# Tuning a minibinder against a DUF5615 family PIN-like protein

Target, from a Deltaproteobacteria bacterium: MPEPPTALLIWVNAQMPPVLCRWIEEPQSIRAVHVSEIDLLTAENPEIYEKARFAGAVVLTKDEDFVQLQERRGAPPQLVWVTCGNLSNRQLKQLLLSRWKRTIELLRAGEPLVEINEGRATD

Starting 70-residue binder: GRPALDIAVLTADDRLLYVVPSLRRAERVLRRVGRRRPVRLRRAGRYYVVPPADMSEADFARFVRELRAR

Predicted structure:
């Protein structure tokens, strides 16, 4: 029987807009901080990866470099990897929110890497 | 380093695929999700792609083509 769900801490990487944190936060359940809020805006990816491990944070990123880091170094941290073309903030919000409930379920089930794929039929 | 990990991929209409590094991992995923029938897997480079039960062959082929282009 799995343990009761704990609050998730999500670090939103630099190429994602800081307002994304407001899109995905849920009081007492999901906390989100942008890396600019924790003095990691200019940090290199390996440093962010290791600090997220210590903090127990999930890294939300568009950068494949984090997937390669996970392949080499292992989880934790868990990753949410967003694979999409050039999206406006409105389009990015729609993409994230359309997959978000299931993303959280997968993270809570222990998936080390969840990819949110744009998956458009016309692309 | 560590072996490659499974990727749980959420695509259009919130459909879930798994991209895995080996047939053994694909079989493990199929067992975990309760799939007992033969499932046609597709390769994408060094990875195997496990489709959800409700994905059409056309959609599956398109997804794999897009994955191979990355």
């Amino acid at each position: 029987m799995p343990e009761p769900p704990t609050a998730l801490l999500i670090w939103v990487n630099a190429q994602m807009p800081p307002v994304l944190c407001r899109w995905i936060e849920e009081p007492q359940s999901i906390r989100a901080v942008h890396v600019s809020e924790i003095d990691l805006l200019t940090a290199e990816n390996p440093e962010i990866y290791e600090k997220a491990r210590f903090a127990g944070a999930v890294v939300l990123t568009k950068d494949e470099d984090f997937v390669q880091l996970q392949e080499r170094r292992g989880a934790p941290p868990q990753l949410v990897w967003v694979t999409c073309g050039n999206l406006s903030n409105r389009q990015l919000k729609q993409l994230l929110l359309s997959r978000w409930k299931r993303t959280i379920e997968l993270l809570r089930a222990g998936e080390p890497l969840v990819e949110i794929n744009e998956g458009r039929a016309t692309d | 380093g560590r072996p490659a990990l499974d990727i749980a991929v959420l695509t259009a209409d919130d459909r879930l695929l798994y991209v895995v590094p080996s047939l053994r991992r694909a079989e493990r995923v199929l067992r975990r999700v309760g799939r007992r029938r033969p499932v046609r897997l597709r390769r994408a480079g060094r990875y195997y792609v496990v489709p959800p039960a409700d994905m059409s062959e056309a959609d599956f082929a398109r997804f794999v083509r897009e994955l191979r282009a990355r």

The site centers on a target strand running from Leu113 to Asn117, flanked by loops and by helices carrying Val67, Glu71, Arg99, Arg102 and Leu106. The binder pairs its first strand with this one through backbone hydrogen bonds from Ala8 and Leu10. All structures and binding outcomes here are computational predictions, not measurements.

The starting binder is the first working design, and every mutation is on the binder.

## Trp6, Tyr16 and Ile62

This design has tryptophan in place of Asp6, tyrosine in place of Leu16 and isoleucine in place of Arg62. It is predicted to be a much weaker binder than the working design.

No reliable complex emerges. Of the original residues, only Leu16, on the second strand, makes substantial contact, against target Arg102 and Leu106. Tyrosine may crowd that spot, though the other mutations could also be responsible.

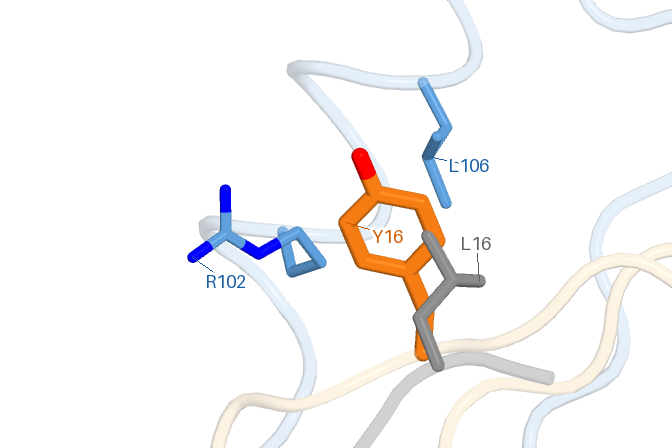
Tyrosine in place of Leu16 near target Arg102 and Leu106, with the old side chain gray, the new one orange and target residues blue. The close-ups each come from a single predicted structure, whose polar contacts are dashed; only those that persist from model to model count as bonds in the text.

## Gln7 and His62

Glutamine in place of Ile7, with histidine in place of Arg62, gives a large predicted affinity loss.

The binder's placement becomes uncertain. Ile7 rests on target Leu113, while Arg62 has no lasting contact, so putting a polar amide on a hydrophobic patch is the likelier problem.

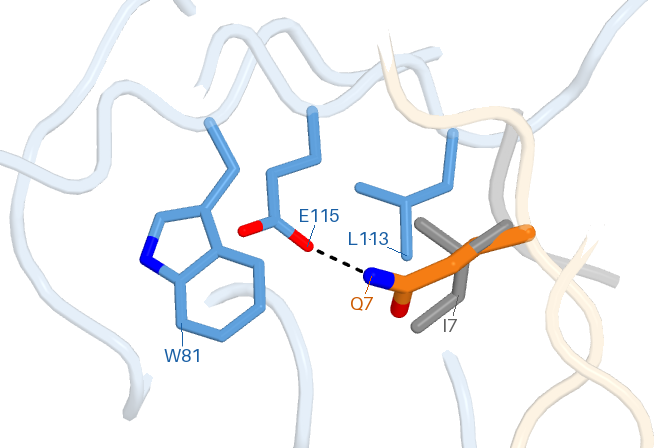
Glutamine in place of Ile7, with target Trp81, Leu113 and Glu115.

## Ser11 and Asp12

With serine in place of Thr11 and aspartate in place of Ala12, modelled association is strongly disfavored relative to the working design.

There is no dependable pose to inspect. Thr11 hydrogen-bonds to target Arg99 through its backbone, which serine could also do. The lost methyl group may matter, as may a new negative charge near target Glu118.

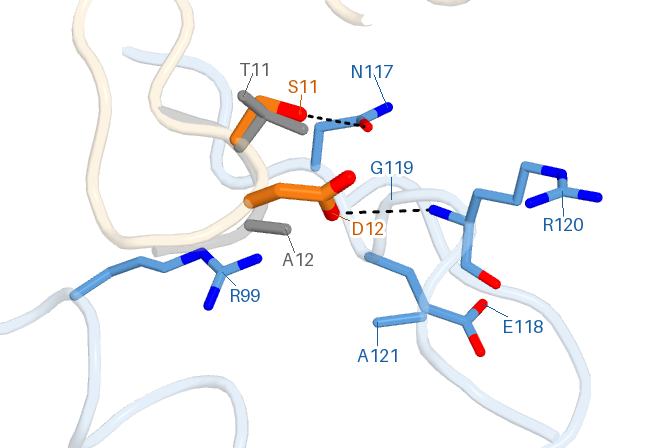
Serine in place of Thr11 and aspartate in place of Ala12, with target Arg99 and Asn117 through Ala121.

## Ser6, Leu11 and Arg30

Here we have serine in place of Asp6, leucine in place of Thr11 and arginine in place of Leu30. Predicted binding is greatly improved, and this becomes the working design.

Leu11 keeps the backbone bond to target Arg99 and adds packing against Asn117. Ser6 only grazes the target, and Arg30 makes no steady contact. Binder Leu5 also gains target Val67, and binder Arg70 gains Trp81, although Leu10 loses target Leu106 and Asp14 loosens from Arg102. Leucine's larger nonpolar surface is a plausible contributor, but it isn't tested alone.

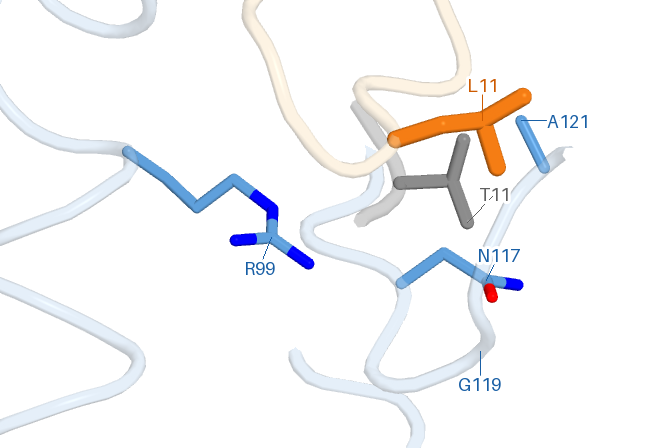
Leucine in place of Thr11, with target Arg99, Asn117, Gly119 and Ala121.

## Ile4, Gln10 and Gly12

After putting isoleucine in place of Ala4, glutamine in place of Leu10 and glycine in place of Ala12, computed affinity is far lower.

Gln10 keeps the strand pairing and adds hydrogen bonds to target Arg99 and Thr103. However, leucine's packing on Arg99 disappears, as do Leu11's bond to it and Leu5's contact with target Val67. The new bonds may not repay the cost of burying an amide, and glycine may loosen the strand. Ile4 stays clear of the target.

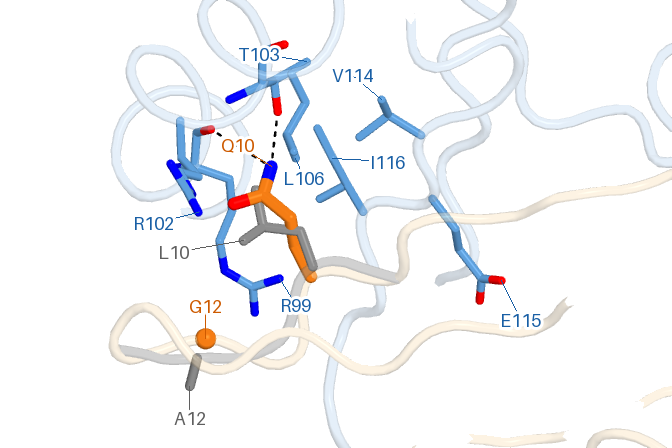
Glutamine in place of Leu10 and glycine in place of Ala12, with target Arg99, Arg102, Thr103, Leu106 and Val114 through Ile116.

## His3 and Leu7

This design carries histidine in place of Pro3 and leucine in place of Ile7. It is expected to bind far more weakly.

Pro3 lies against target Arg72 and Arg73, and Ile7 against Leu113, but the mutant has no convincing pose. Leucine is still hydrophobic, so isoleucine's strand-favoring beta branch may matter, or proline's rigidity.

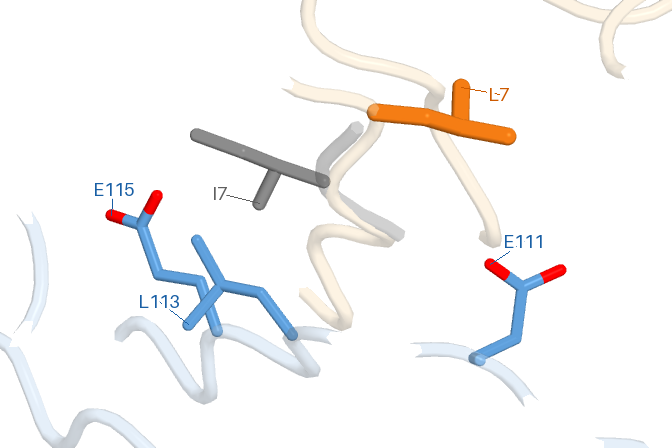
Leucine in place of Ile7, with target Glu111, Leu113 and Glu115.

## Gln3 and Ile6

Glutamine in place of Pro3, plus isoleucine in place of Ser6, brings a predicted affinity loss.

This loop trades proline's packing on target Arg72 and Arg73 for a backbone hydrogen bond to Glu71, while Ile6 only brushes Leu113. Binder Arg2 gains a salt bridge to target Glu71 and Leu10 packs more widely, so the contacts don't readily explain the decline.

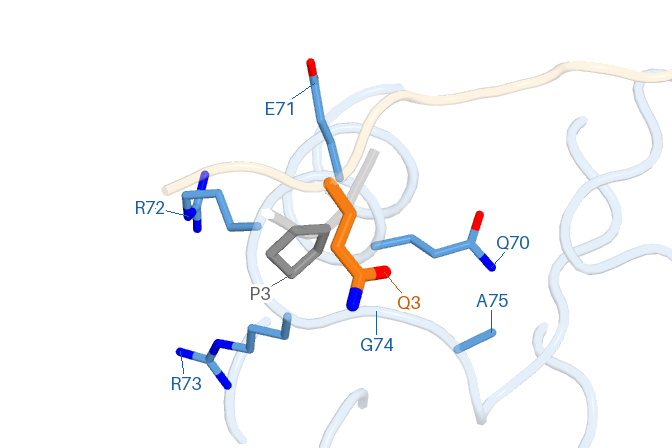
Glutamine in place of Pro3, with target Gln70 through Ala75.

## Ile5 and Lys8

For isoleucine in place of Leu5 and lysine in place of Ala8, modelled association is about on par with the working design, which stays as it is.

Lys8 reaches target Leu106 and forms a salt bridge with Glu111, but its backbone bond to Leu113 goes, as does binder Arg32's bridge to Glu111. Ile5 keeps target Glu71 while losing Val67 and Gln70. The gains and losses may simply cancel.

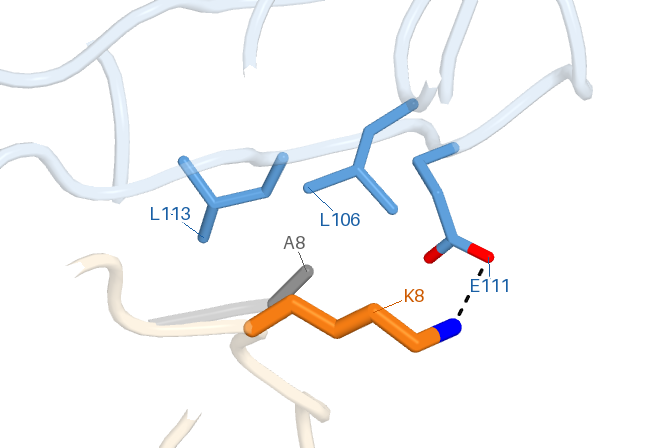
Lysine in place of Ala8, with target Leu106, Glu111 and Leu113.

## Arg14 and Asn59

With arginine in place of Asp14 and asparagine in place of Asp59, predicted binding is severely impaired.

Asn59, on the second helix, removes a like-charge pairing with target Asp123 and hydrogen-bonds to it. Arg14 bonds to the backbone of target Ser98 but brings positive charge near Arg99 and Arg102. That repulsion could outweigh any relief, and binder Arg32 also loses its salt bridge.

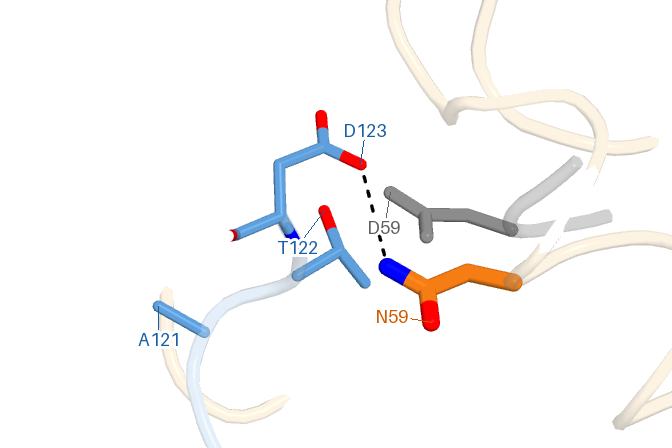
Asparagine in place of Asp59, with target Ala121, Thr122 and Asp123.

## Phe7 and His14

With phenylalanine in place of Ile7 and histidine in place of Asp14, expected affinity is much lower.

The complex is too uncertain to read. An aromatic ring may fit target Leu113 poorly, and histidine gives up a negative charge near Arg102.

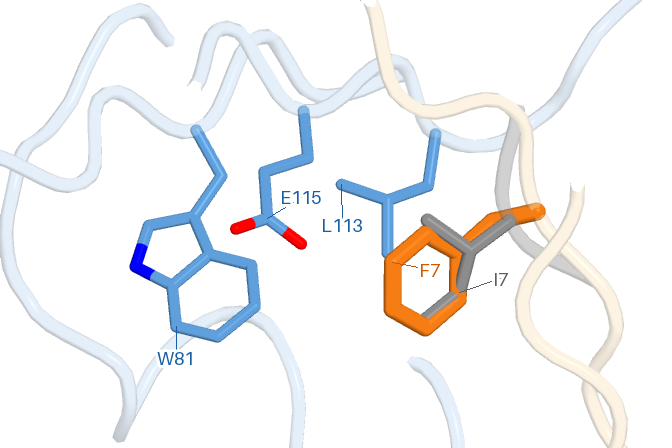
Phenylalanine in place of Ile7, with target Trp81, Leu113 and Glu115.

## Phe5 and Trp10

Take phenylalanine in place of Leu5 and tryptophan in place of Leu10. The result is predicted to be a far weaker binder.

No trustworthy pose remains. Both leucines already pack against target helices, Leu5 at Val67, Gln70 and Glu71, and Leu10 at Arg99 and Arg102. Larger rings could wedge the paired strands apart.

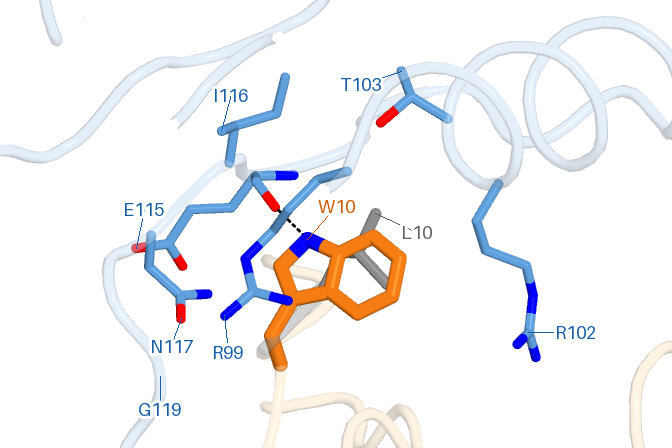
Tryptophan in place of Leu10, with target Arg99, Arg102, Thr103, Glu115 through Asn117, and Gly119.

## Asp5, Val6 and Val7

Aspartate in place of Leu5, valine in place of Ser6 and valine in place of Ile7 together give a large computed affinity loss.

Val7 still meets target Leu113, but positions 5 and 6 lose contact and the binder shifts. Despite extra packing by Leu10 and Leu11, Ala8 loses its backbone bond to target Leu113. Aspartate seems poorly suited to a spot between target Val67 and the acidic Glu71.

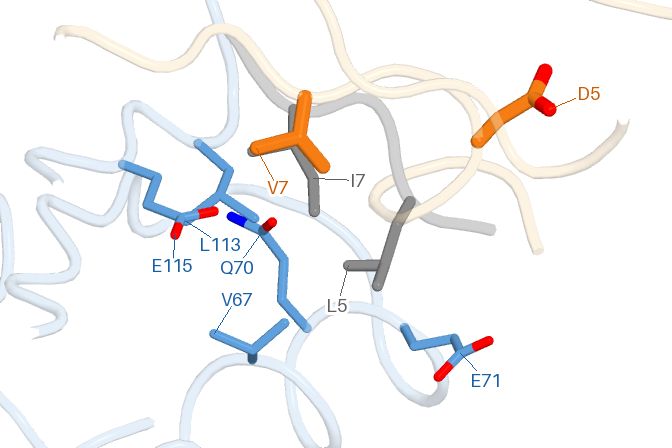
Aspartate in place of Leu5 and valine in place of Ile7, with target Val67, Gln70, Glu71, Leu113 and Glu115.

## Lys9, Gln11 and His32

For lysine in place of Val9, glutamine in place of Leu11 and histidine in place of Arg32, predicted association is heavily disfavored.

The binder finds no definite position. Two nonpolar strand residues that cover target Asn117 turn polar, and Arg32's bridge to target Glu111 is put at risk. Any of these could contribute.

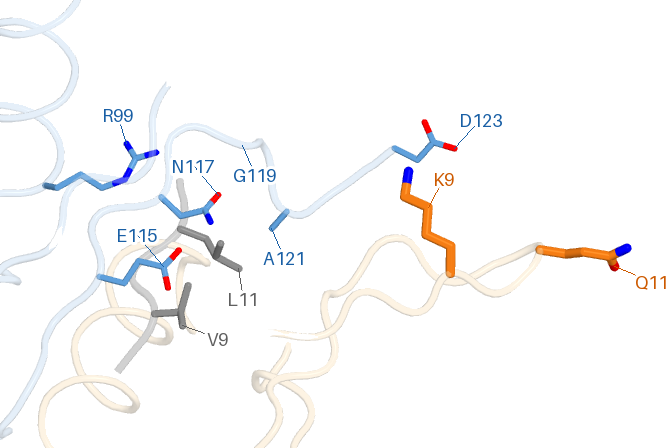
Glutamine in place of Leu11 and lysine in place of Val9, laid onto the working design's pose, with target Arg99, Glu115, Asn117, Gly119, Ala121 and Asp123.

## Ile8 and Ser59

With isoleucine in place of Ala8 and serine in place of Asp59, modelled binding is improved, making this the working design.

Ile8 adds packing on target Leu106 and, unlike Lys8, keeps both backbone bonds to Leu113 and Glu115. Ser59 removes the like charge beside target Asp123 and hydrogen-bonds to it and to the backbones of Arg120 and Ala121. Binder Ser56 also pairs with Ala121, while Arg32's salt bridge and Tyr47's bond to target Glu71 are lost. Both mutations look helpful, but their effects can't be separated.

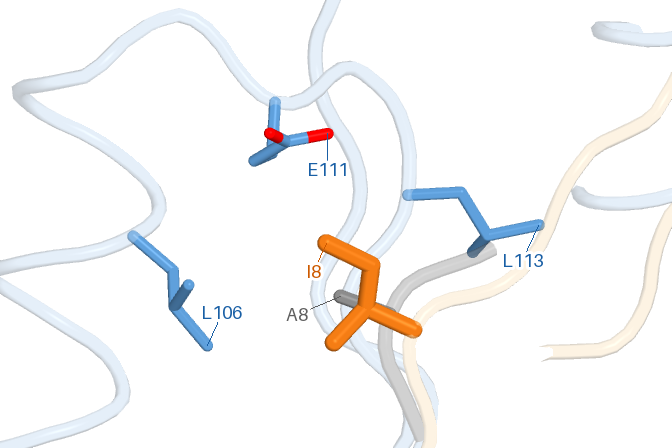
Isoleucine in place of Ala8, with target Leu106, Glu111 and Leu113.

## Gly11 and Arg47

After introducing glycine in place of Leu11 and arginine in place of Tyr47, predicted affinity is far lower.

No clear pose is found. Tyr47 now only skims target Glu71, whereas Leu11 covers Asn117 and Gly119. Glycine removes that packing and may make the strand too flexible.

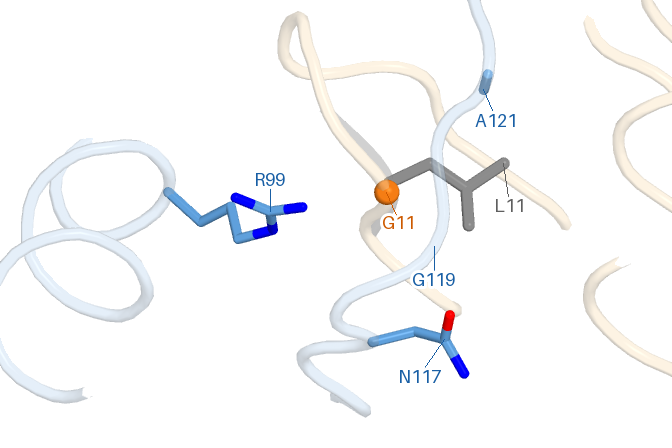
Glycine in place of Leu11, with target Arg99, Asn117, Gly119 and Ala121.

## Arg11, Leu63 and Pro66

This design combines arginine in place of Leu11, leucine in place of Phe63 and proline in place of Glu66. It is computed to bind much more weakly.

The pose is unresolved. Arg11 would put positive charge near target Arg99, and Phe63 has little target contact to lose. Proline removes Glu66's hydrogen bond to target Asn117 and probably distorts the second helix.

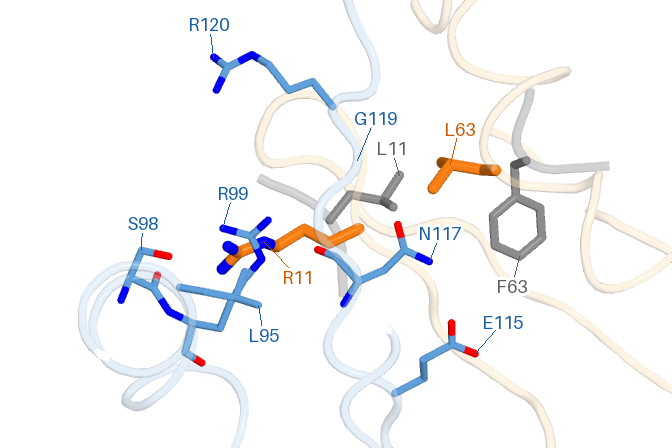
Arginine in place of Leu11 and leucine in place of Phe63, laid onto the working design's pose, with target Leu95, Ser98, Arg99, Glu115, Asn117, Gly119 and Arg120.

## Gly11, Glu14 and Val52

Glycine in place of Leu11, glutamate in place of Asp14 and valine in place of Pro52 yield a steep predicted affinity loss.

Again, placement is unreliable. Glutamate retains the charge Asp14 now uses to bridge to target Arg102, and Pro52 is peripheral. A second collapse with Gly11 strengthens the suspicion that this position needs its side chain.

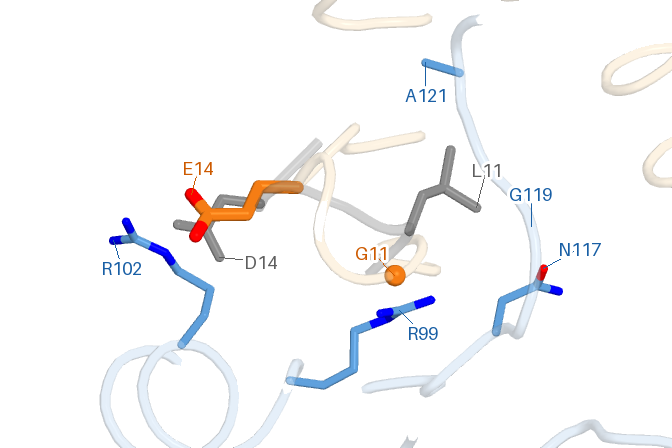
Glycine in place of Leu11 and glutamate in place of Asp14, laid onto the working design's pose, with target Arg99, Arg102, Asn117, Gly119 and Ala121.

## Ala3, Gln47 and Glu54

With alanine in place of Pro3, glutamine in place of Tyr47 and glutamate in place of Asp54, expected association is strongly disfavored.

No credible complex forms. All three original residues make only glancing contact, so the interface doesn't explain this. They may support the binder's own shape.

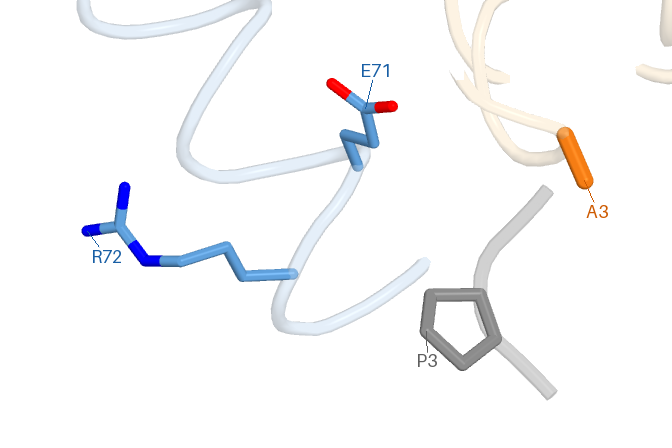
Alanine in place of Pro3, laid onto the working design's pose, with target Glu71 and Arg72.

## What this target wants

The best design carries Ser6, Ile8, Leu11, Arg30 and Ser59. It has a confidently modelled interface and is predicted to bind far better than the start.

Final binder: GRPALSIIVLLADDRLLYVVPSLRRAERVRRRVGRRRPVRLRRAGRYYVVPPADMSEASFARFVRELRAR

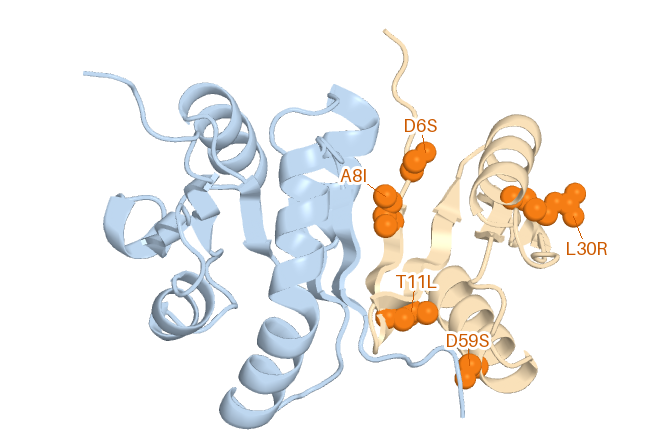
The final complex, with the target pale blue, the binder pale orange and side chains that differ from the start as orange spheres.

The predictions favor an aliphatic binder strand paired with target Leu113 through Asn117. Ile7 covers target Leu113, Ile8 reaches Leu106, Val9 and Leu11 cover Asn117, and Leu10 lies against Arg99, Arg102 and Thr103. Binder Leu5 and Leu16 extend the packing onto the target's helices.

Around this core, they favor complementary polar groups: binder Asp13 and Asp14 facing target Arg120 and Arg102, binder Arg46 and Arg70 facing target Glu71 and Glu115, and a small, neutral serine at binder position 59 beside target Asp123.

They disfavor designs that replace Ile7 or Pro3, put aromatic or polar residues at positions 5 or 10, put glycine or polar residues at 11, or remove the acid at 14. Since every mutation comes with companions, these single-position preferences remain inferences.